Substitutions in a minibinder against a bacterial cupin

The target is a bacterial cupin type-2 domain-containing protein, and its binding site consists mostly of loops, with a few strand residues.

Target sequence: MKINHSSHEANRTEMEASMFHVIPRSEQKQSPNRTILFEGGRYGAPISLFLMDAEPGQGPALHVHPYPETWIVHSGEAEFTVGEQTIKGEAGDIIVVDPETPHRFVNTGTTRLEMTCIHASDHVIQTWL

Starting minibinder, 63 residues: QEDLEEFFRGLSEEELIELAYELAEQANKGDEEAREMLREFYKFVQKHRKDDEELQELTKLYL

Backbone model:
């Protein structure tokens, strides 16, 4: 409950799952390397995000997910490893990685790499290789 | 690697969490040895701490 004398406690709980949510910057989970993680499950959203702000030479180690991942490069450049292939990405590129495909990337430029990694899951599931 | 697994096994959960954040910070500064150690730490958690939800959540931190 929901119980309060006027059922307003139930009101507040139900109304918090209303038409939209704002996640203020102060509530966003940030790792020591400036990466922001958003897992949509608590908001009923079927995706999760890493918002990347990587220094030259930085990037995640090789790993896999049981769902597809989409990369959007906003600024900078990166070298992506997808399966046995290496591809170069730059601002404006969108890259889709199939489930269970080993992948990683690294900022090969001289400026910060800003990109969004979209996970087709309401929470992150990853296996490091 | 096996030496690293023994080292990790000797640490408490709190010490493992603190170590992971320190390794991530050093890796972010370009310390390649810290990056490799953090990767091995994550593999250790996956292999040996499968039921530890706190440590499993920790492996979601970007390397």
């Amino acid at each position: 409950m929901k119980i309060n004398h006027s059922s307003h406690e139930a009101n507040r709980t139900e109304m918090e799952a209303s038409m939209f949510h704002v996640i203020p910057r102060s509530e966003q989970k940030q790792s020591p390397n400036r990466t922001i993680l958003f897992e949509g499950g608590r908001y009923g959203a079927p995706i999760s995000l890493f918002l990347m702000d990587a220094e030259p030479g930085q990037g995640p180690a090789l790993h896999v997910h049981p769902y597809p991942e989409t990369w959007i490069v906003h600024s900078g450049e990166a070298e992506f490893t997808v399966g046995e292939q290496t591809i170069k990405g730059e601002a404006g590129d969108i890259i889709v990685v199939d489930p269970e495909t080993p992948h990683r990337f690294v900022n090969t430029g001289t400026t910060r790499l800003e990109m969004t990694c979209i996970h087709a899951s309401d929470h992150v599931i990853q296996t490091w290789l | 690697q096996e030496d690293l697994e023994e080292f990790f096994r000797g640490l408490s959960e709190e010490e493992l969490i603190e170590l992971a954040y320190e390794l991530a910070e050093q890796a972010n500064k370009g310390d390649e040895e810290a990056r490799e150690m953090l990767r091995e730490f994550y593999k250790f958690v996956q292999k040996h701490r499968k039921d530890d939800e706190e440590l499993q959540e920790l492996t979601k931190l970007y390397l």

At the outset, binder helix 2 rests on target P32 and N33, while helix 3 meets target A61, W128 and L129. Helix 4 reaches target K29, L37, E39, V124 and Q126, and the binder's last residue lies against target P60 and W128.

All structures and binding outcomes here are computed, not measured. Each trial modifies the current lead, initially the starting design, and is compared with it.

Trial 1. What does N28A, in binder helix 2, do to binding?

Prediction: The variant is predicted to bind more tightly and becomes the current lead. Alanine keeps the contact with target N33 and the backbone hydrogen bond to target Q58, and adds packing on target P32. The smaller side chain may fit this loop more closely. Elsewhere, binder Y62 gains contacts with target S31 and F50, while binder Y21 leaves target P32.

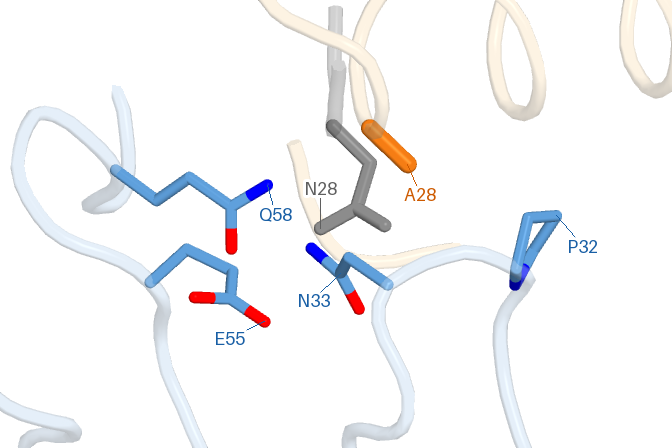
N28A near target P32, N33 and Q58, with the old side chain gray, the new one orange and target residues blue. The close-ups each come from a single predicted structure, whose polar contacts are dashed; some don't hold up in repeat predictions, and the text doesn't count them.

Trial 2. How do E25L in helix 2 and Y42M and Q46N in helix 3 fare together?

Prediction: They underperform in silico and are dropped. In the current lead, binder E25 grazes target P32, binder Y42 lies on target W128, and binder Q46 hydrogen-bonds to the backbone of target Q126 and W128. The shorter asparagine might not reach that backbone, but the variant cannot be placed reliably, so the cause is uncertain.

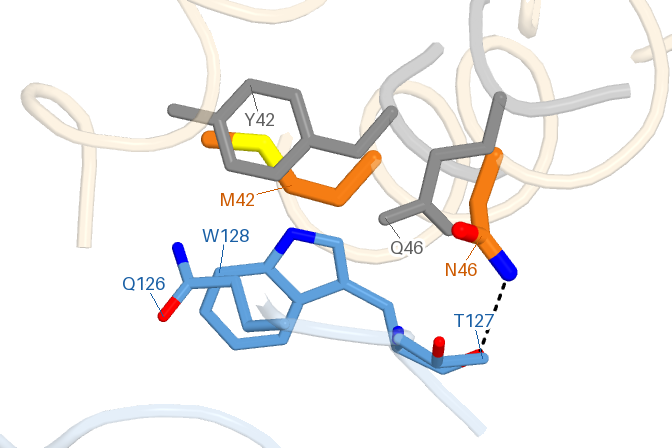
Q46N and Y42M beside target Q126, T127 and W128.

Trial 3. What follows from L61T and Y62S in helix 4?

Prediction: Predicted affinity is lower, so the current lead stays. Binder L61 only brushes target S31, but binder Y62 packs against target T35, F50, M52 and P60. Both substitutions remove nonpolar surface, though without a dependable model of the new complex neither can be singled out.

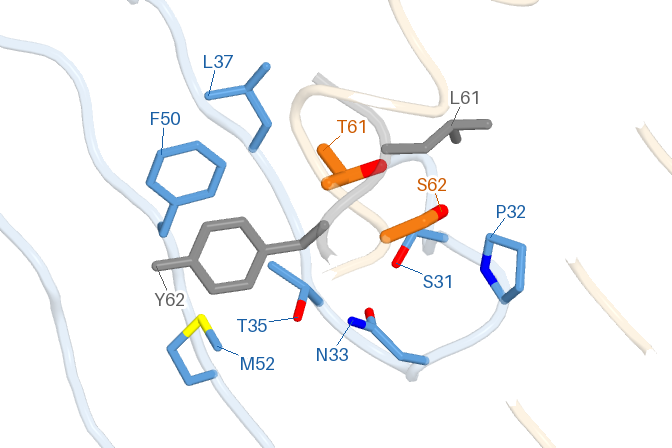
Y62S and L61T with target S31, T35, F50 and M52.

Trial 4. What if Y62E and L63K put charges at the binder's C-terminus?

Prediction: Computed binding is about the same, and the pair is not kept. Glutamate gives up the tyrosine's packing. Lysine trades leucine's contacts with target A61 and W128 for packing that includes target F50 and M52, hydrogen bonds to target H63 and H65, and a salt bridge with target E69. Gains and losses plausibly cancel.

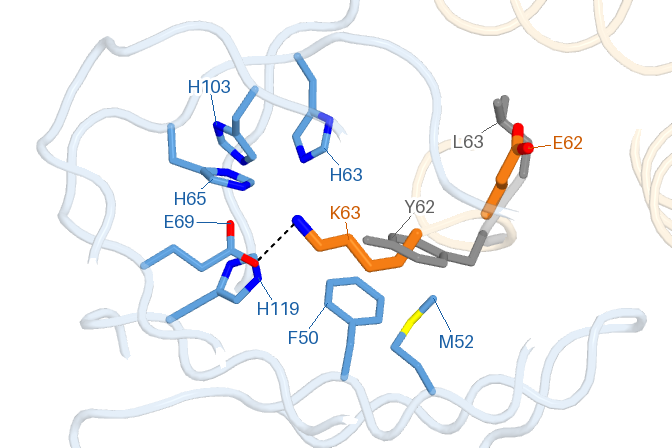
L63K and Y62E near target F50, H63, H65 and E69, with the old binder laid onto the new pose.

Trial 5. How does E57F in helix 4 affect binding?

Prediction: It is predicted to impair binding and is set aside. Phenylalanine removes a negative charge near target E39 and settles against target K29 and L37, which looks favorable locally. However, binder A28 leaves target P32 and binder R35 loses its hydrogen bond to the backbone of target G59, possibly offsetting that benefit.

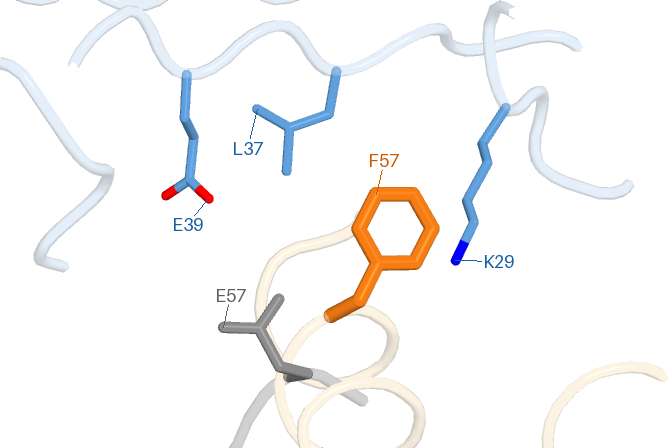
E57F with target K29, L37 and E39.

Trial 6. What comes of R39I and K43A in helix 3?

Prediction: The design is predicted to bind more weakly and is discarded. Isoleucine still touches target A61 but cannot make arginine's hydrogen bond to the backbone of target L129. Alanine loses lysine's packing on target W128 and L129. Together they probably loosen the hold on the target's C-terminus.

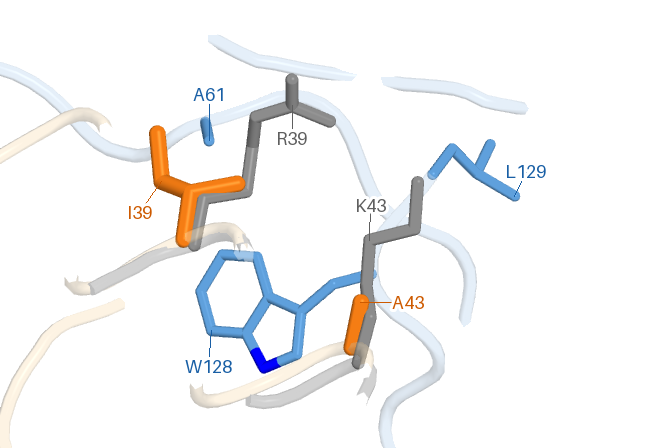
R39I and K43A beside target A61, W128 and L129.

Trial 7. What happens when A28T in helix 2 joins E57K and K60E in helix 4?

Prediction: Predicted affinity is far lower, and none is kept. Binder K60 forms a salt bridge with target E39, so glutamate there could turn attraction into repulsion, even as E57K removes another acid nearby. Threonine may also crowd target P32 and N33. No trustworthy pose emerges to check either idea.

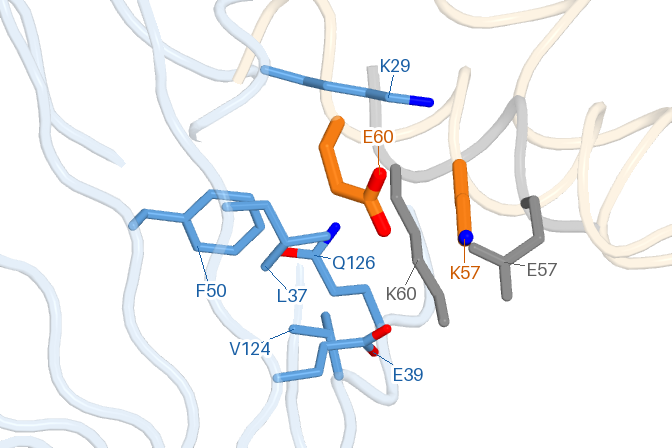
K60E and E57K near target K29, L37, E39 and V124.

Trial 8. How do R39F and K43T compare with the current lead?

Prediction: They perform about equally in silico and are not adopted. Phenylalanine loses the hydrogen bond to target L129 but spreads over target P60, A61 and W128, while threonine retains little of lysine's packing. The ring's broad surface may compensate in a way that isoleucine in trial 6 does not.

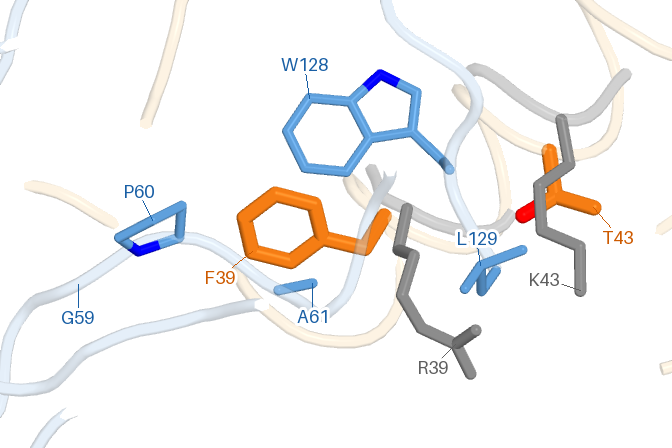
R39F and K43T with target P60, A61, W128 and L129.

Trial 9. What does L61T do alone?

Prediction: The variant is predicted to bind worse, so leucine stays. Threonine replaces a light touch on target S31 with a backbone hydrogen bond and meets target L37. Binder Y62 meanwhile loses its hydrogen bonds to target S31 and N33, but trial 8 tolerates that loss, so the contacts do not fully explain the result. Threonine's poorer fit to a helix may contribute.

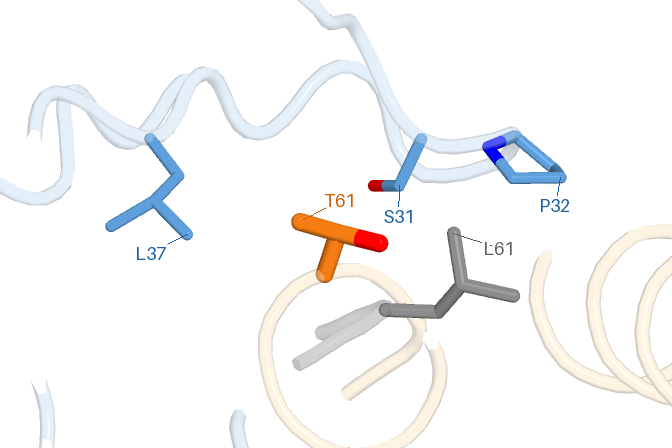
L61T beside target S31, P32 and L37.

Trial 10. What is the effect of Q46Y in helix 3?

Prediction: It is predicted to impair binding severely and is dropped. Glutamine packs against target T127 and W128 while hydrogen-bonding to the backbone there. A bulky, rigid tyrosine probably cannot reproduce that geometry, although its own placement is unresolved.

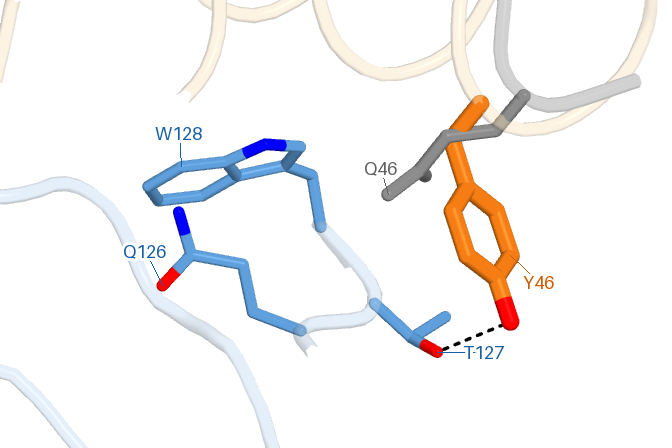
Q46Y with target Q126, T127 and W128.

Trial 11. How do R39H, E57F and L63Q behave in combination?

Prediction: They outperform the current lead in silico, and all three are carried forward. Histidine keeps arginine's contact with target A61 and hydrogen bond to target L129, and adds packing on target W128. Phenylalanine again covers target K29 and L37. Glutamine stays on target W128, reaches target F50 and hydrogen-bonds to target Q126 and, through backbone, N33. Since E57F alone underperforms, the gain likely depends on one or both of its partners.

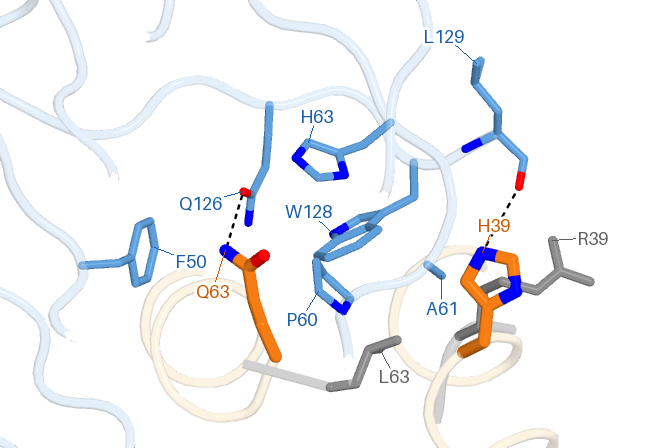
L63Q and R39H among target F50, A61, Q126, W128 and L129.

Trial 12. What results from Q46R, L61F and Y62F?

Prediction: This design is predicted to bind far more weakly and is discarded. The substitutions alter the glutamine bonded to the backbone of target W128, the leucine now lying along target K29, Q30 and S31, and the tyrosine on target S31 and P32. The model settles on no clear arrangement, but trial 10 makes the loss of binder Q46 a reasonable suspect.

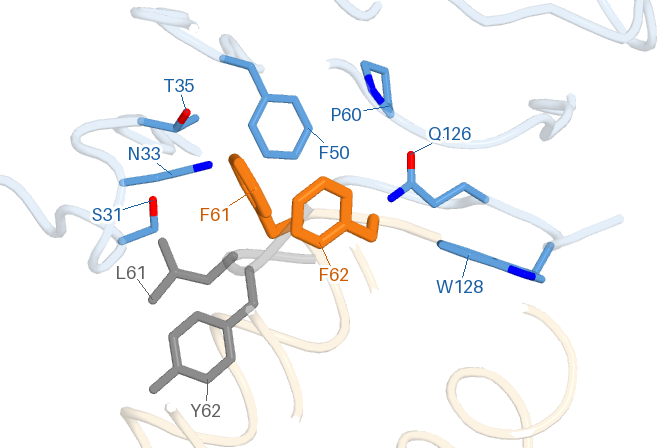
L61F and Y62F near target S31, N33, T35 and F50.

Trial 13. What about R9A in helix 1 with Y42M in helix 3?

Prediction: Predicted affinity is far higher, and this becomes the current lead. Binder position 9 has no stable target contact before or after. Methionine lies on target W128 as tyrosine does, and binder Q63 gains target P60. A flexible side chain may fit the indole ring better, but these modest changes do not explain so large a gain, and neither substitution is tested alone.

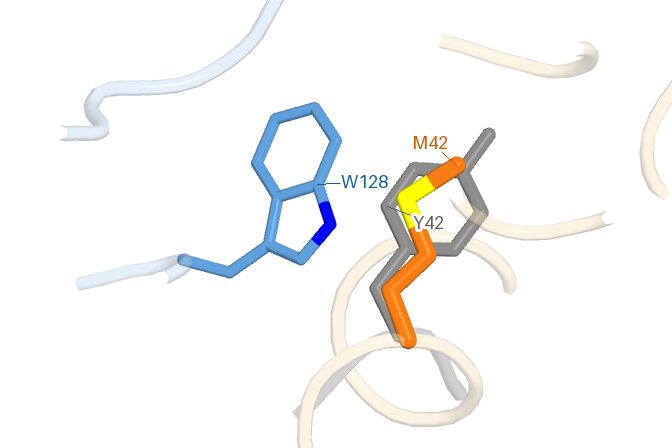
Y42M beside target W128.

Trial 14. How does helix 4 respond to T59I and L61T?

Prediction: The pair underperforms badly in silico and is not kept. Isoleucine loses the backbone hydrogen bond to target Q126, and binder residue 61 moves from target K29, Q30 and S31 to target N33, T35, L37 and F50. The binder shifts, taking its E25 and A28 off target P32, which suggests that changes in helix 4 can unseat helix 2.

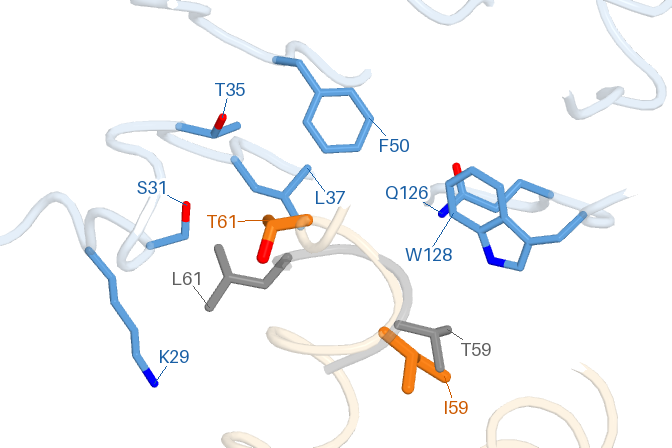
L61T and T59I with target K29, T35, L37, F50 and Q126.

Trial 15. What if L61T is paired with E40I in helix 3?

Prediction: The variant is predicted to bind much worse, and the current lead stands. Neither side chain at binder position 40 engages the target steadily. Threonine again moves to target T35 and F50, and helix 2 loses contacts with target P32 and N33. The repeated pattern points toward L61T without clearing E40I.

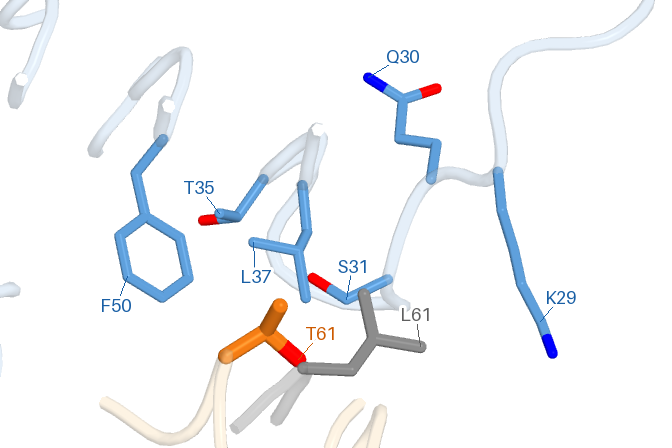
L61T near target K29, Q30, S31, T35 and F50.

Trial 16. What do T59I, L61T and Y62A do together?

Prediction: They are predicted to impair binding greatly and are dropped. Binder residue 59 loses its hydrogen bond, threonine turns to target T35 and F50, and alanine gives up tyrosine's packing on target S31 and P32. Binder E25 and A28 also leave target P32, so that loop is probably held less securely.

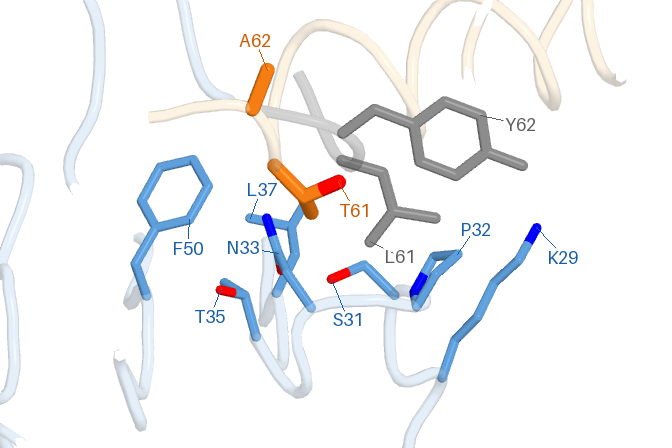
L61T and Y62A with target S31, P32, N33, T35 and F50.

Trial 17. How does Q26R in helix 2 fare alongside T59I and L61T?

Prediction: Predicted affinity is much lower, so nothing is carried forward. Binder position 26 makes no lasting target contact as either residue. Isoleucine only skims target Q126, threonine sits on target S31, T35 and L37, and binder A24, E25 and A28 all lose target P32. The resemblance to trial 14 implicates the helix 4 pair.

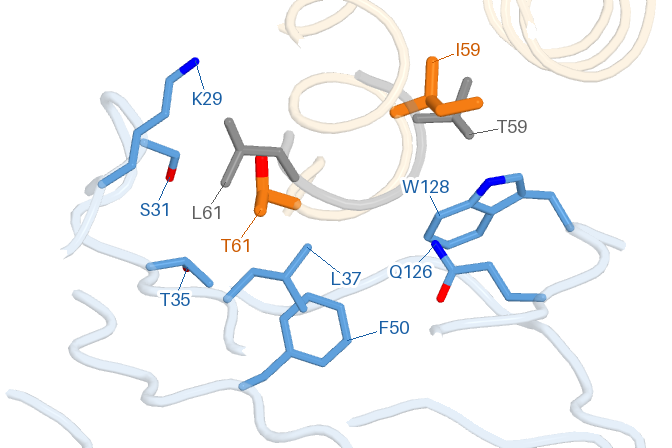
L61T and T59I beside target S31, T35, L37, Q126 and W128.

Trial 18. What is the outcome of Q46E with L61T?

Prediction: The design underperforms by a wide margin in silico and is set aside. Glutamate keeps target T127 but loses the packing and hydrogen bond at target W128, plausibly because it lacks glutamine's donor group. Threonine moves to target T35 and F50 as the binder shifts. A new salt bridge between binder E54 and target K29 appears, as in trials 14 to 17, but evidently does not compensate.

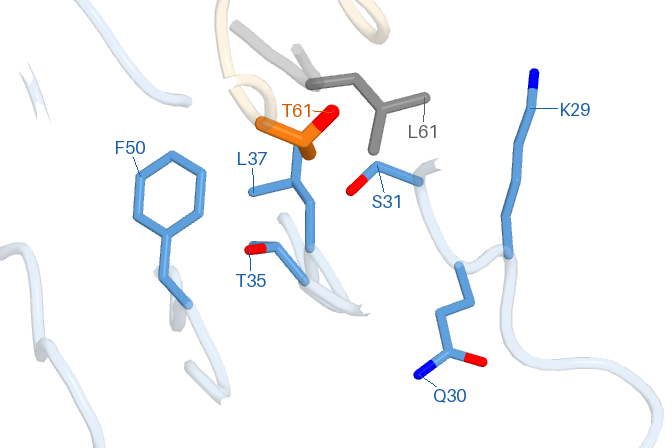
L61T among target K29, S31, T35, L37 and F50.

Trial 19. What does T59I do by itself?

Prediction: The variant is predicted to bind more weakly, so threonine stays. The backbone hydrogen bond to target Q126 disappears, leaving only glancing contact with target Q126 and W128. The larger, nonpolar side chain may prevent the close approach that this bond needs.

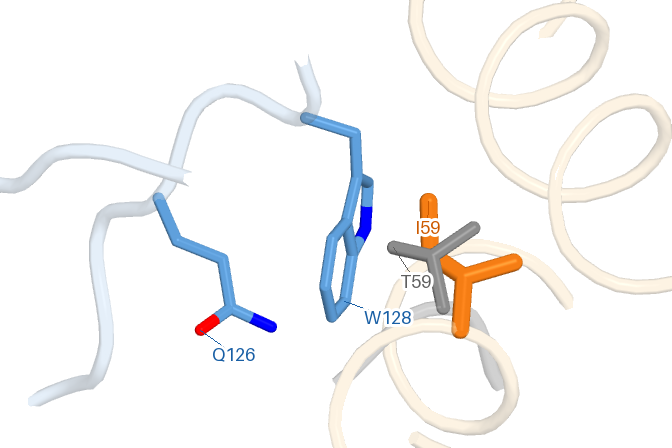
T59I beside target Q126 and W128.

The best design comes from trial 13 and carries R9A, N28A, R39H, Y42M, E57F and L63Q. It is predicted to bind far more tightly than the starting design, and its interface is modelled with confidence.

Final sequence: QEDLEEFFAGLSEEELIELAYELAEQAAKGDEEAREMLHEFMKFVQKHRKDDEELQFLTKLYQ

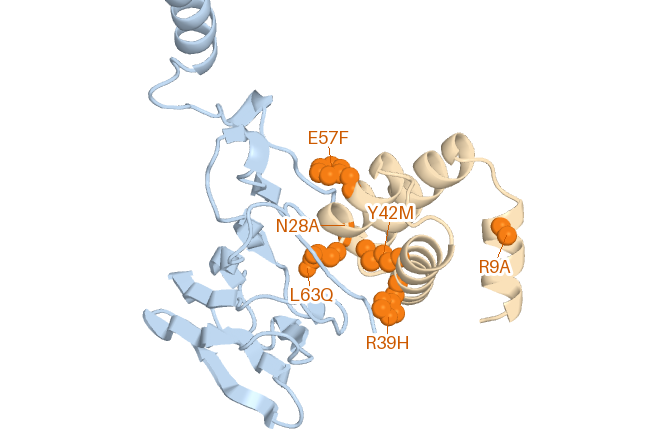
The final complex, with the target pale blue, the binder pale orange and side chains that differ from the start as orange spheres.

The predictions favor a binder that holds both the target's P32 loop and its C-terminal stretch around W128. On the loop side, they favor a small alanine at binder position 28 and leucine at 61, with binder Y21, A24, E25 and Y62 surrounding the proline. At the C-terminal stretch, they favor packing combined with hydrogen bonds, particularly from binder Q46 and T59. Binder H39, M42 and Q63 also gather around target W128, and binder F57 covers target K29 and L37, but these are supported only in combinations. A positive charge at binder position 60 complements target E39.

The predictions argue against replacing binder Q46, placing isoleucine at 59 or threonine at 61, and, less certainly, reversing the charge at 60. Extra local contacts appear to be a poor trade when they come with helix 2 slipping off target P32.